# Editing a minibinder against TsaE

The target is TsaE from a Tissierellia bacterium, a protein involved in making the tRNA modification threonylcarbamoyladenosine.

Target sequence: MEYRSRSLEDTKQLAQAMAKKRPPIILLEGDLGAGKTTFTRFFAESLGITEPVTSPTFSIVKHYPEPVSFVHMDLYRIEDEEELYHIGFDDYLDADHVLIEWPEVAGDLLPENALRLSIRFDGDERVFEWEEADDPGL

Starting binder, 70 residues: MYYIVFENEDGEEYYAEVRKDAPFSEIFDFMKRAQRALRERTGKRYWAALYPDPKPAEYAEYDLEAFLNR

The predicted pose of the binder on its target:
């Protein structure tokens, strides 16, 4: 499945549609600046999170407790799976919703049933891609 | 030491330190308990961030433990 975003409003509409599915785990793949944190902000807002949602790149984890327990992780600075295992990565999956940016380093530690969303540049546009089974029905 | 910063929408910050060798389940339980206690004491929601290295936590206004023990 593919979705083209030409604006922040386009990205917001996708994030809202994905949030309506109430996915427990989302994996965001994409290059630096592709729009992962922007999507995450709109997604969290759709869950009722009113706090500022910013990139957790300088932290490993941010937790927003209300109205639902939302965990926002950024694995960009993590060097290998051993480091993730040491910090008890699996315990973060016990929130209502978990969104992970730069999930690739986690490898097999990631659950198979997670919603995988990739973002790429296409000129001035962003292309979001996901598996057909996870289609939010835009 | 890991640092945890708790922040609300008004920019008020509390910090705590936890040992790097503490099980993450204990760290996450601590974060949730602290957020609940801050909610009860202040009436405000706090989000929490875990930093793997010393952060400029000296910019956070208050030590969490000192506040909760007042």
């Amino acid at each position: 499945m593919e979705y083209r975003s030409r604006s922040l409003e386009d990205t917001k509409q996708l994030a809202q549609a994905m949030a309506k599915k109430r996915p427990p785990i989302i994996l965001l793949e994409g290059d630096l600046g592709a729009g992962k944190t922007t999507f995450t902000r709109f997604f969290a807002e759709s869950l009722g999170i009113t706090e500022p949602v910013t990139s957790p790149t300088f932290s490993i984890v941010k937790h927003y407790p209300e109205p639902v327990s939302f965990v926002h992780m950024d694995l960009y600075r993590i060097e290998d799976e051993e480091e993730l295992y040491h910090i008890g990565f699996d315990d973060y999956l016990d929130a209502d919703h978990v969104l992970i940016e730069w999930p690739e380093v986690a490898g097999d530690l990631l659950p198979e049933n997670a919603l995988r969303l990739s973002i790429r540049f296409d000129g001035d546009e962003r292309v979001f891609e996901w598996e057909e089974a996870d289609d939010p029905g835009l | 030491m890991y640092y945890i910063v708790f922040e609300n929408e008004d920019g008020e910050e509390y910090y705590a330190e936890v040992r790097k060798d503490a099980p993450f389940s204990e760290i996450f339980d601590f974060m949730k308990r602290a957020q609940r206690a801050l909610r009860e004491r202040t009436g405000k929601r706090y989000w929490a961030a875990l930093y793997p290295d010393p952060k400029p936590a000296e910019y956070a206004e208050y030590d969490l433990e000192a506040f909760l023990n007042r």

The site centers on the target's strand from Ile60 to Tyr64, with neighboring loops and a helix carrying Glu83 and Ile87. The binder meets it mainly through helix 1 and strand 3. All structures and binding effects here are computed, not measured.

Each round edits the working design, the best binder so far, which changes only when a variant is carried forward.

## Round 1: K20R, Q35R, R45S

What happens with arginines at binder positions 20 and 35 and serine at loop position 45?

Prediction: Binding is far weaker, and the model cannot place the binder reliably. Gln35 originally hydrogen-bonds to the target's His63, and Arg45 pairs with its Glu51. Disturbing either could matter; Lys20 has no lasting contact.

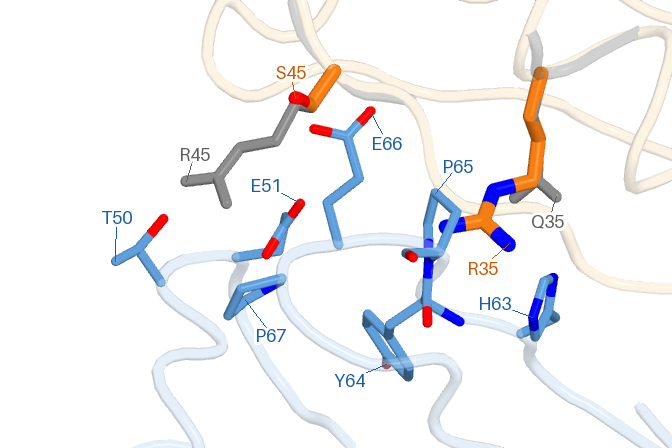
R45S and Q35R overlaid on the earlier pose near target Glu51, His63 and Glu66, with old side chains gray, new ones orange and target residues blue. Throughout, dashed lines are the polar contacts of just the one model drawn; some don't hold up in repeat predictions, and the text doesn't count them.

## Round 2: F24L, Q35M, R45M

How do leucine and methionine fare in helix 1, with another methionine in the loop?

Prediction: The variant is much less likely to bind, by the model, and its placement is uncertain. Methionine cannot reproduce the polar bonds of Gln35 or Arg45, while leucine may alter Phe24's packing against target Ile87.

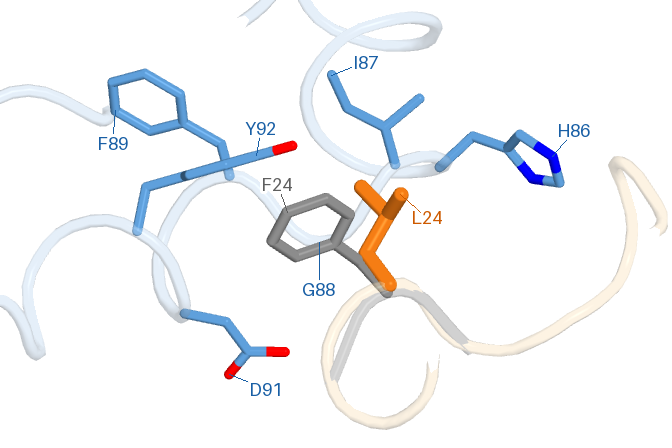
F24L overlaid on the earlier pose near target Ile87, Gly88 and Asp91.

## Round 3: K32T, R39E, A49S

What if helix 1 gives up two positive charges and strand 3 gains a hydroxyl?

Prediction: The edits are computed to be highly unfavorable, leaving no dependable pose. Glutamate might repel target Glu66, Arg39's salt-bridge partner. Lys32's packing on target His63 and Ala49's on target Lys62 are also at stake.

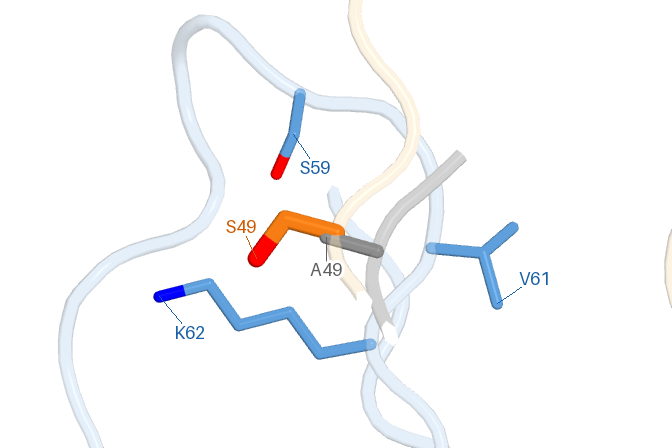
A49S beside target Ser59, Val61 and Lys62.

## Round 4: L50A

Can this strand 3 leucine shrink to alanine?

Prediction: The variant is predicted to bind worse. Its backbone bonds to target Ile60 and Val61 survive, and salt bridges appear elsewhere, so the contacts do not explain the loss.

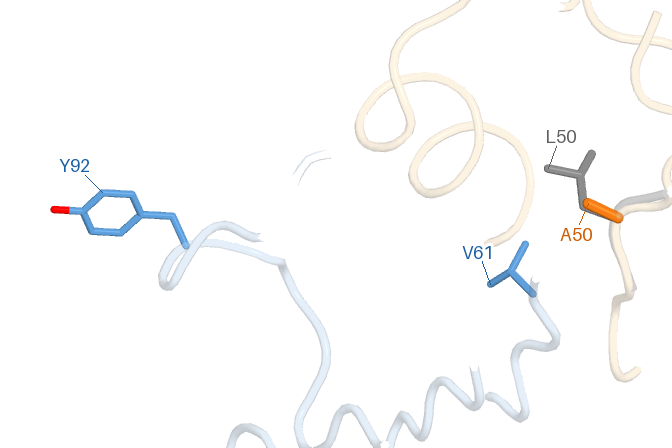
L50A near target Val61 and Tyr92.

## Round 5: P52N

What does asparagine do in place of the proline following strand 3?

Prediction: P52N is expected to enhance affinity and is carried forward. Asn52 keeps proline's packing on target Ile60 and adds a hydrogen bond to target Glu83. Binder Lys32 also gains a salt bridge with target Asp94. The new bonds or a freer backbone could contribute.

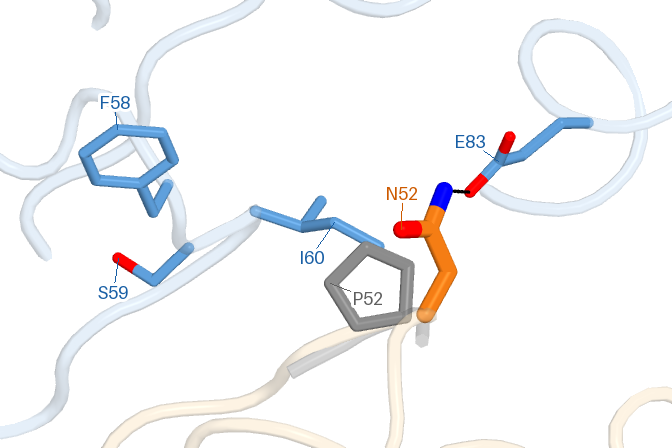
P52N beside target Ile60 and Glu83.

## Round 6: Q35T

Can a shorter polar residue serve at this helix 1 position?

Prediction: Binding is weaker. Gln35 hydrogen-bonds to both the backbone and side chain of target His63, whereas Thr35 only grazes target Pro65. Glutamine's long amide probably supplies the necessary reach.

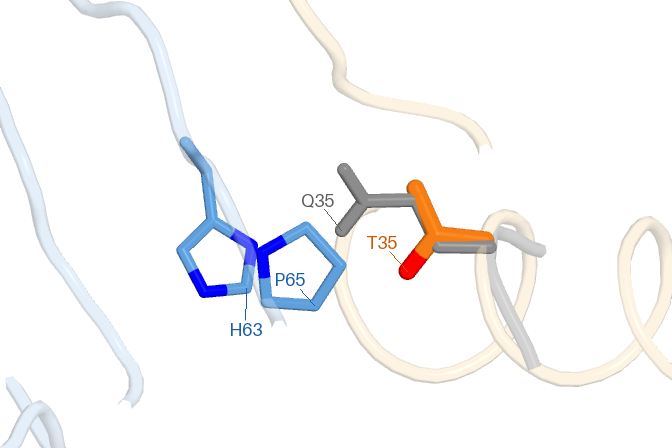
Q35T beside target His63 and Pro65.

## Round 7: W47R, A48V, Y51N

How does strand 3 respond to trading its aromatics for polar residues and enlarging an alanine?

Prediction: It yields a far poorer candidate, with no settled pose. The edits remove the rings resting on target Tyr64 and Phe58 and add bulk where Ala48 pairs with target His63. Their separate effects are unknown.

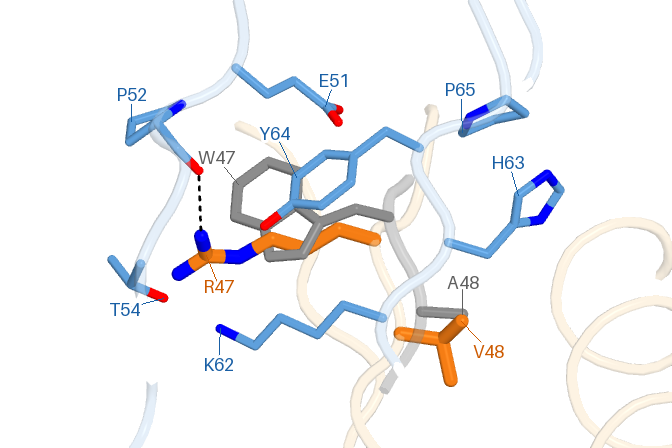
W47R and A48V near target Glu51, His63 and Tyr64.

## Round 8: R45T

What if the loop arginine alone becomes threonine?

Prediction: Binding is about the same, and Arg45 stays. Thr45 trades the hydrogen bond to target Thr50 and salt bridge with Glu51 for packing on Pro65. Those polar links seem dispensable, which turns suspicion in rounds 1 and 2 toward the other edits, especially at Gln35.

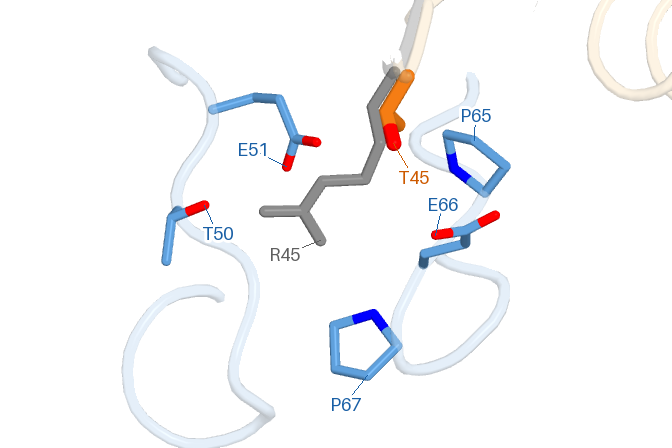
R45T near target Thr50, Glu51 and Pro65.

## Round 9: P23S, F28L, W47V

What follows from a loop serine and smaller hydrophobic residues in helix 1 and strand 3?

Prediction: The variant is predicted to bind better and becomes the working design. Leu28 retains contact with target His63 and Val71, exchanging Ala95 for Asp94. Val47 keeps target Glu51 and Tyr64 but loses Pro52. Ser23 now brushes target His86 and Ile87. Smaller side chains may fit more easily, though no edit is isolated.

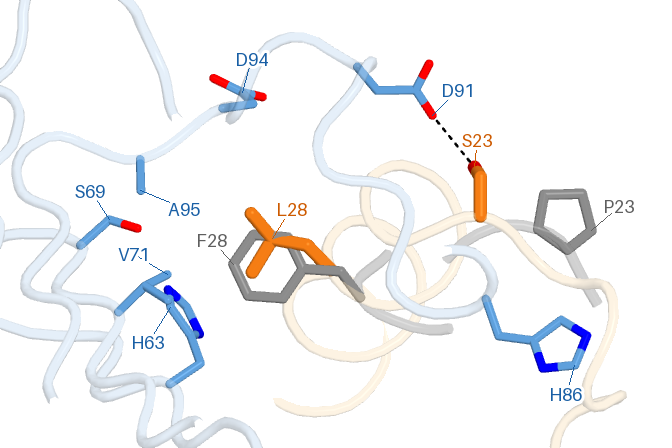
F28L and P23S near target His63, Val71, His86 and Asp94.

## Round 10: N52T

Does threonine differ from asparagine in this loop?

Prediction: Affinity is essentially unchanged, and Asn52 stays. Thr52 still rests against target Ile60 but loses the bond to Glu83. That bond alone therefore seems unlikely to explain round 5.

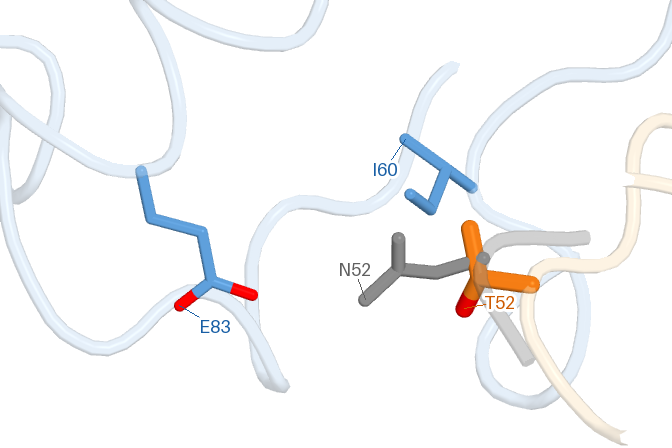
N52T beside target Ile60 and Glu83.

## Round 11: F24M, R39K, R45T

How do methionine and lysine in helix 1 combine with the loop threonine?

Prediction: The effect is computed to be roughly neutral, and the edits are set aside. Met24 covers target Val61, Ile87 and Leu93, though without Phe24's Gly88 contact or backbone bond to Ile87. Lys39 preserves the salt bridge to target Glu66, and Thr45 again meets target Pro65.

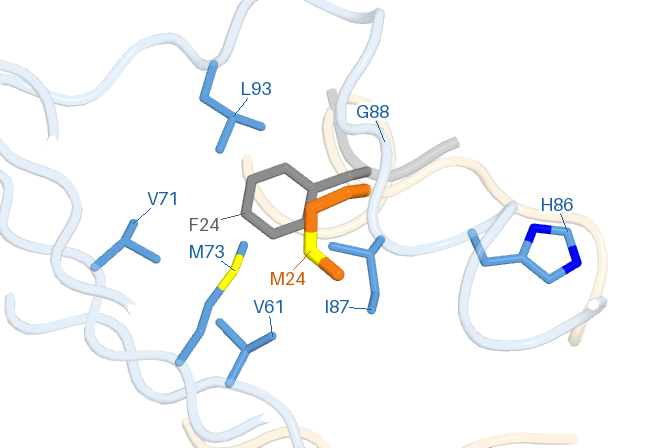
F24M among target Val61, Ile87 and Leu93.

## Round 12: D21L, A22S, L28Q

What if two loop residues change while helix position 28 turns polar?

Prediction: Binding is much weaker. Gln28 leaves target His63 and Val71 to hydrogen-bond with the backbone of Asp91, and binder Phe24 loses target Val61. Both loop positions lose their light touch on target His86. Disrupted hydrophobic packing is a plausible cause.

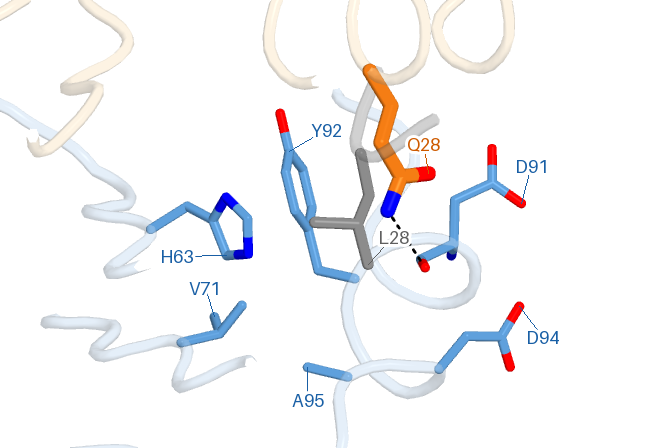
L28Q near target His63, Val71 and Asp91.

## Round 13: Y2L, L50Y, Y51M

What if strand 1 loses a tyrosine and strand 3 has its tyrosine one position earlier?

Prediction: These edits are expected to reduce affinity sharply. Yet Tyr50 keeps the backbone pairing, Met51 still meets target Phe58 and Ser59, and Leu2 loses only a faint contact with target Glu83. The contacts offer no clear explanation.

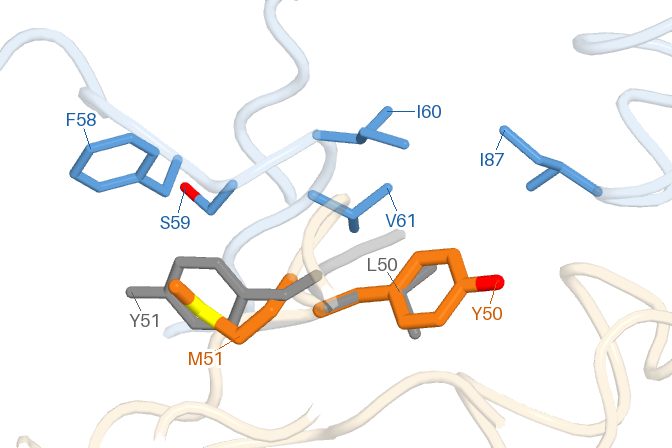
L50Y and Y51M along target Phe58, Ser59, Ile60 and Val61.

## Round 14: A48V, A49F, N52F

How does extra hydrophobic bulk fare in and just after strand 3?

Prediction: By the model, binding is far less likely, and no trustworthy pose emerges. Larger residues may crowd the spot where the alanines meet target Lys62 and His63. Phe52 also cannot offer asparagine's bond to target Glu83.

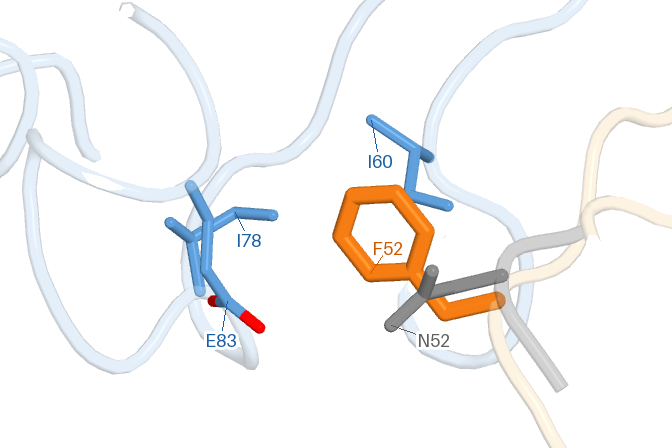
N52F near target Ile60, Ile78 and Glu83.

## Round 15: D21S, F24M, A66E

What does Met24 do alongside a loop serine and a glutamate in helix 3?

Prediction: The combination is computed to be favorable and is carried forward. Met24 packs against target Val61, Ile87 and Leu93, as in the neutral round 11. Ser21 loses a slight contact with target His86, and binder position 66 has no stable target contact before or after. The contacts leave the gain unexplained.

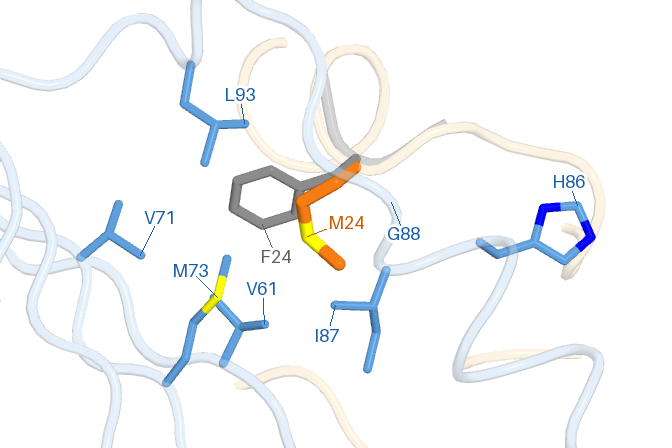
F24M surrounded by target Val61, Met73, Ile87 and Leu93.

## Round 16: Q35E, R45T, V47W

What if helix position 35 turns acidic, with Thr45 and the original Trp47?

Prediction: The variant is predicted to bind far worse. Glu35 still bonds to target His63's side chain but loses its backbone, plausibly because glutamate lacks an amide donor. Thr45 makes only glancing contacts, and Trp47 regains target Pro52. Blame cannot be assigned to one edit.

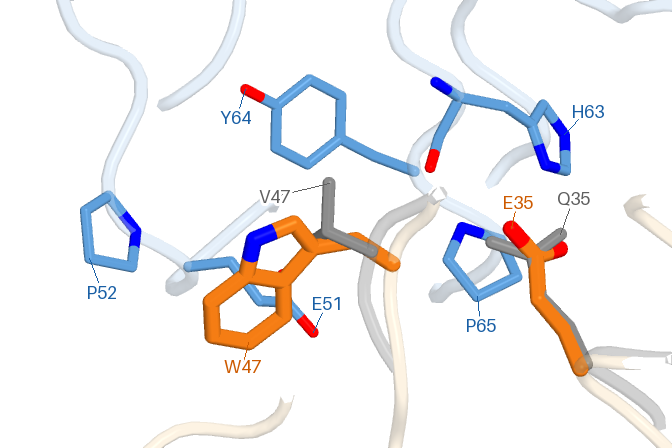
V47W and Q35E near target Pro52, His63 and Tyr64.

## Round 17: R39N, A49G, L50S

What happens with shorter side chains in both helix 1 and strand 3?

Prediction: Binding is far weaker, with no reliable placement. Asn39 lacks the charge that pairs with target Glu66. Glycine and serine may loosen the strand while stripping its packing on target Ile60, Val61 and Lys62.

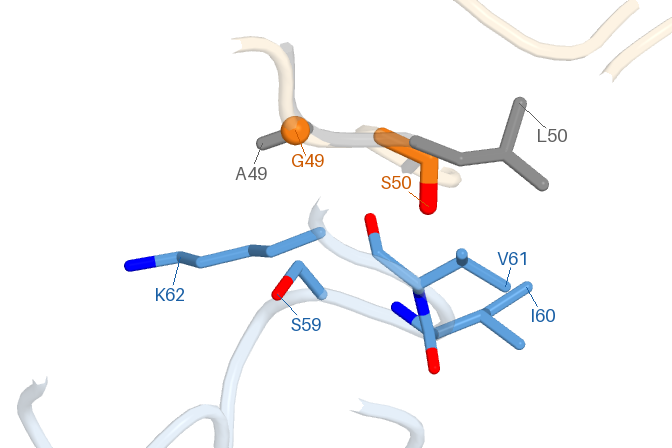
L50S and A49G overlaid on the earlier pose near target Ile60, Val61 and Lys62.

## The final design

The best design comes from round 15 and carries D21S, P23S, F24M, F28L, W47V, P52N and A66E. It is predicted to bind far better than the start, with a confidently modelled interface.

Final sequence: MYYIVFENEDGEEYYAEVRKSASMSEILDFMKRAQRALRERTGKRYVAALYNDPKPAEYAEYDLEEFLNR

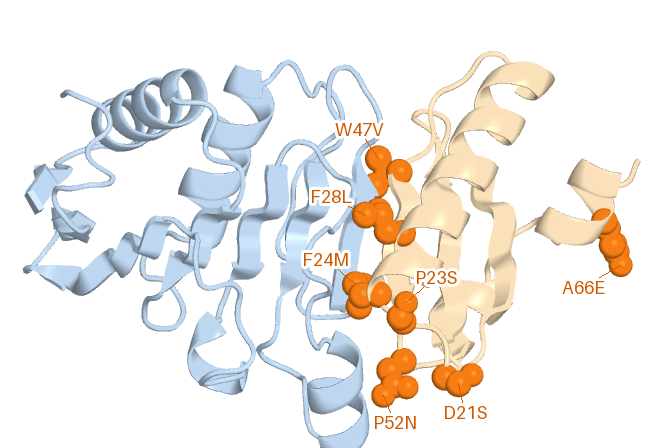
The final complex, with the target pale blue, the binder pale orange and side chains changed from the start as orange spheres.

## What this target wants

The predictions favor a binder strand paired with the backbone of target Ile60, Val61 and His63. The best version has small alanines at 48 and 49, leucine rather than alanine at 50, and Tyr51 against target Phe58. Asparagine or threonine suits the loop position that follows.

On helix 1, they favor Gln35 reaching target His63, and hydrophobic residues at 24 and 28 covering target Val61, Val71, Ile87 and Leu93. Every better or neutral variant keeps Lys32, near target Asp94, and a positive charge at 39, facing target Glu66. Binder position 45 accepts threonine, and 47 needs no aromatic ring.

The clearest edits to avoid are shortening Gln35 or Leu50. A polar residue at 28, loss of charge at 39 and extra bulk at 48 to 50 also look unfavorable in the model, though that evidence comes only from combined edits.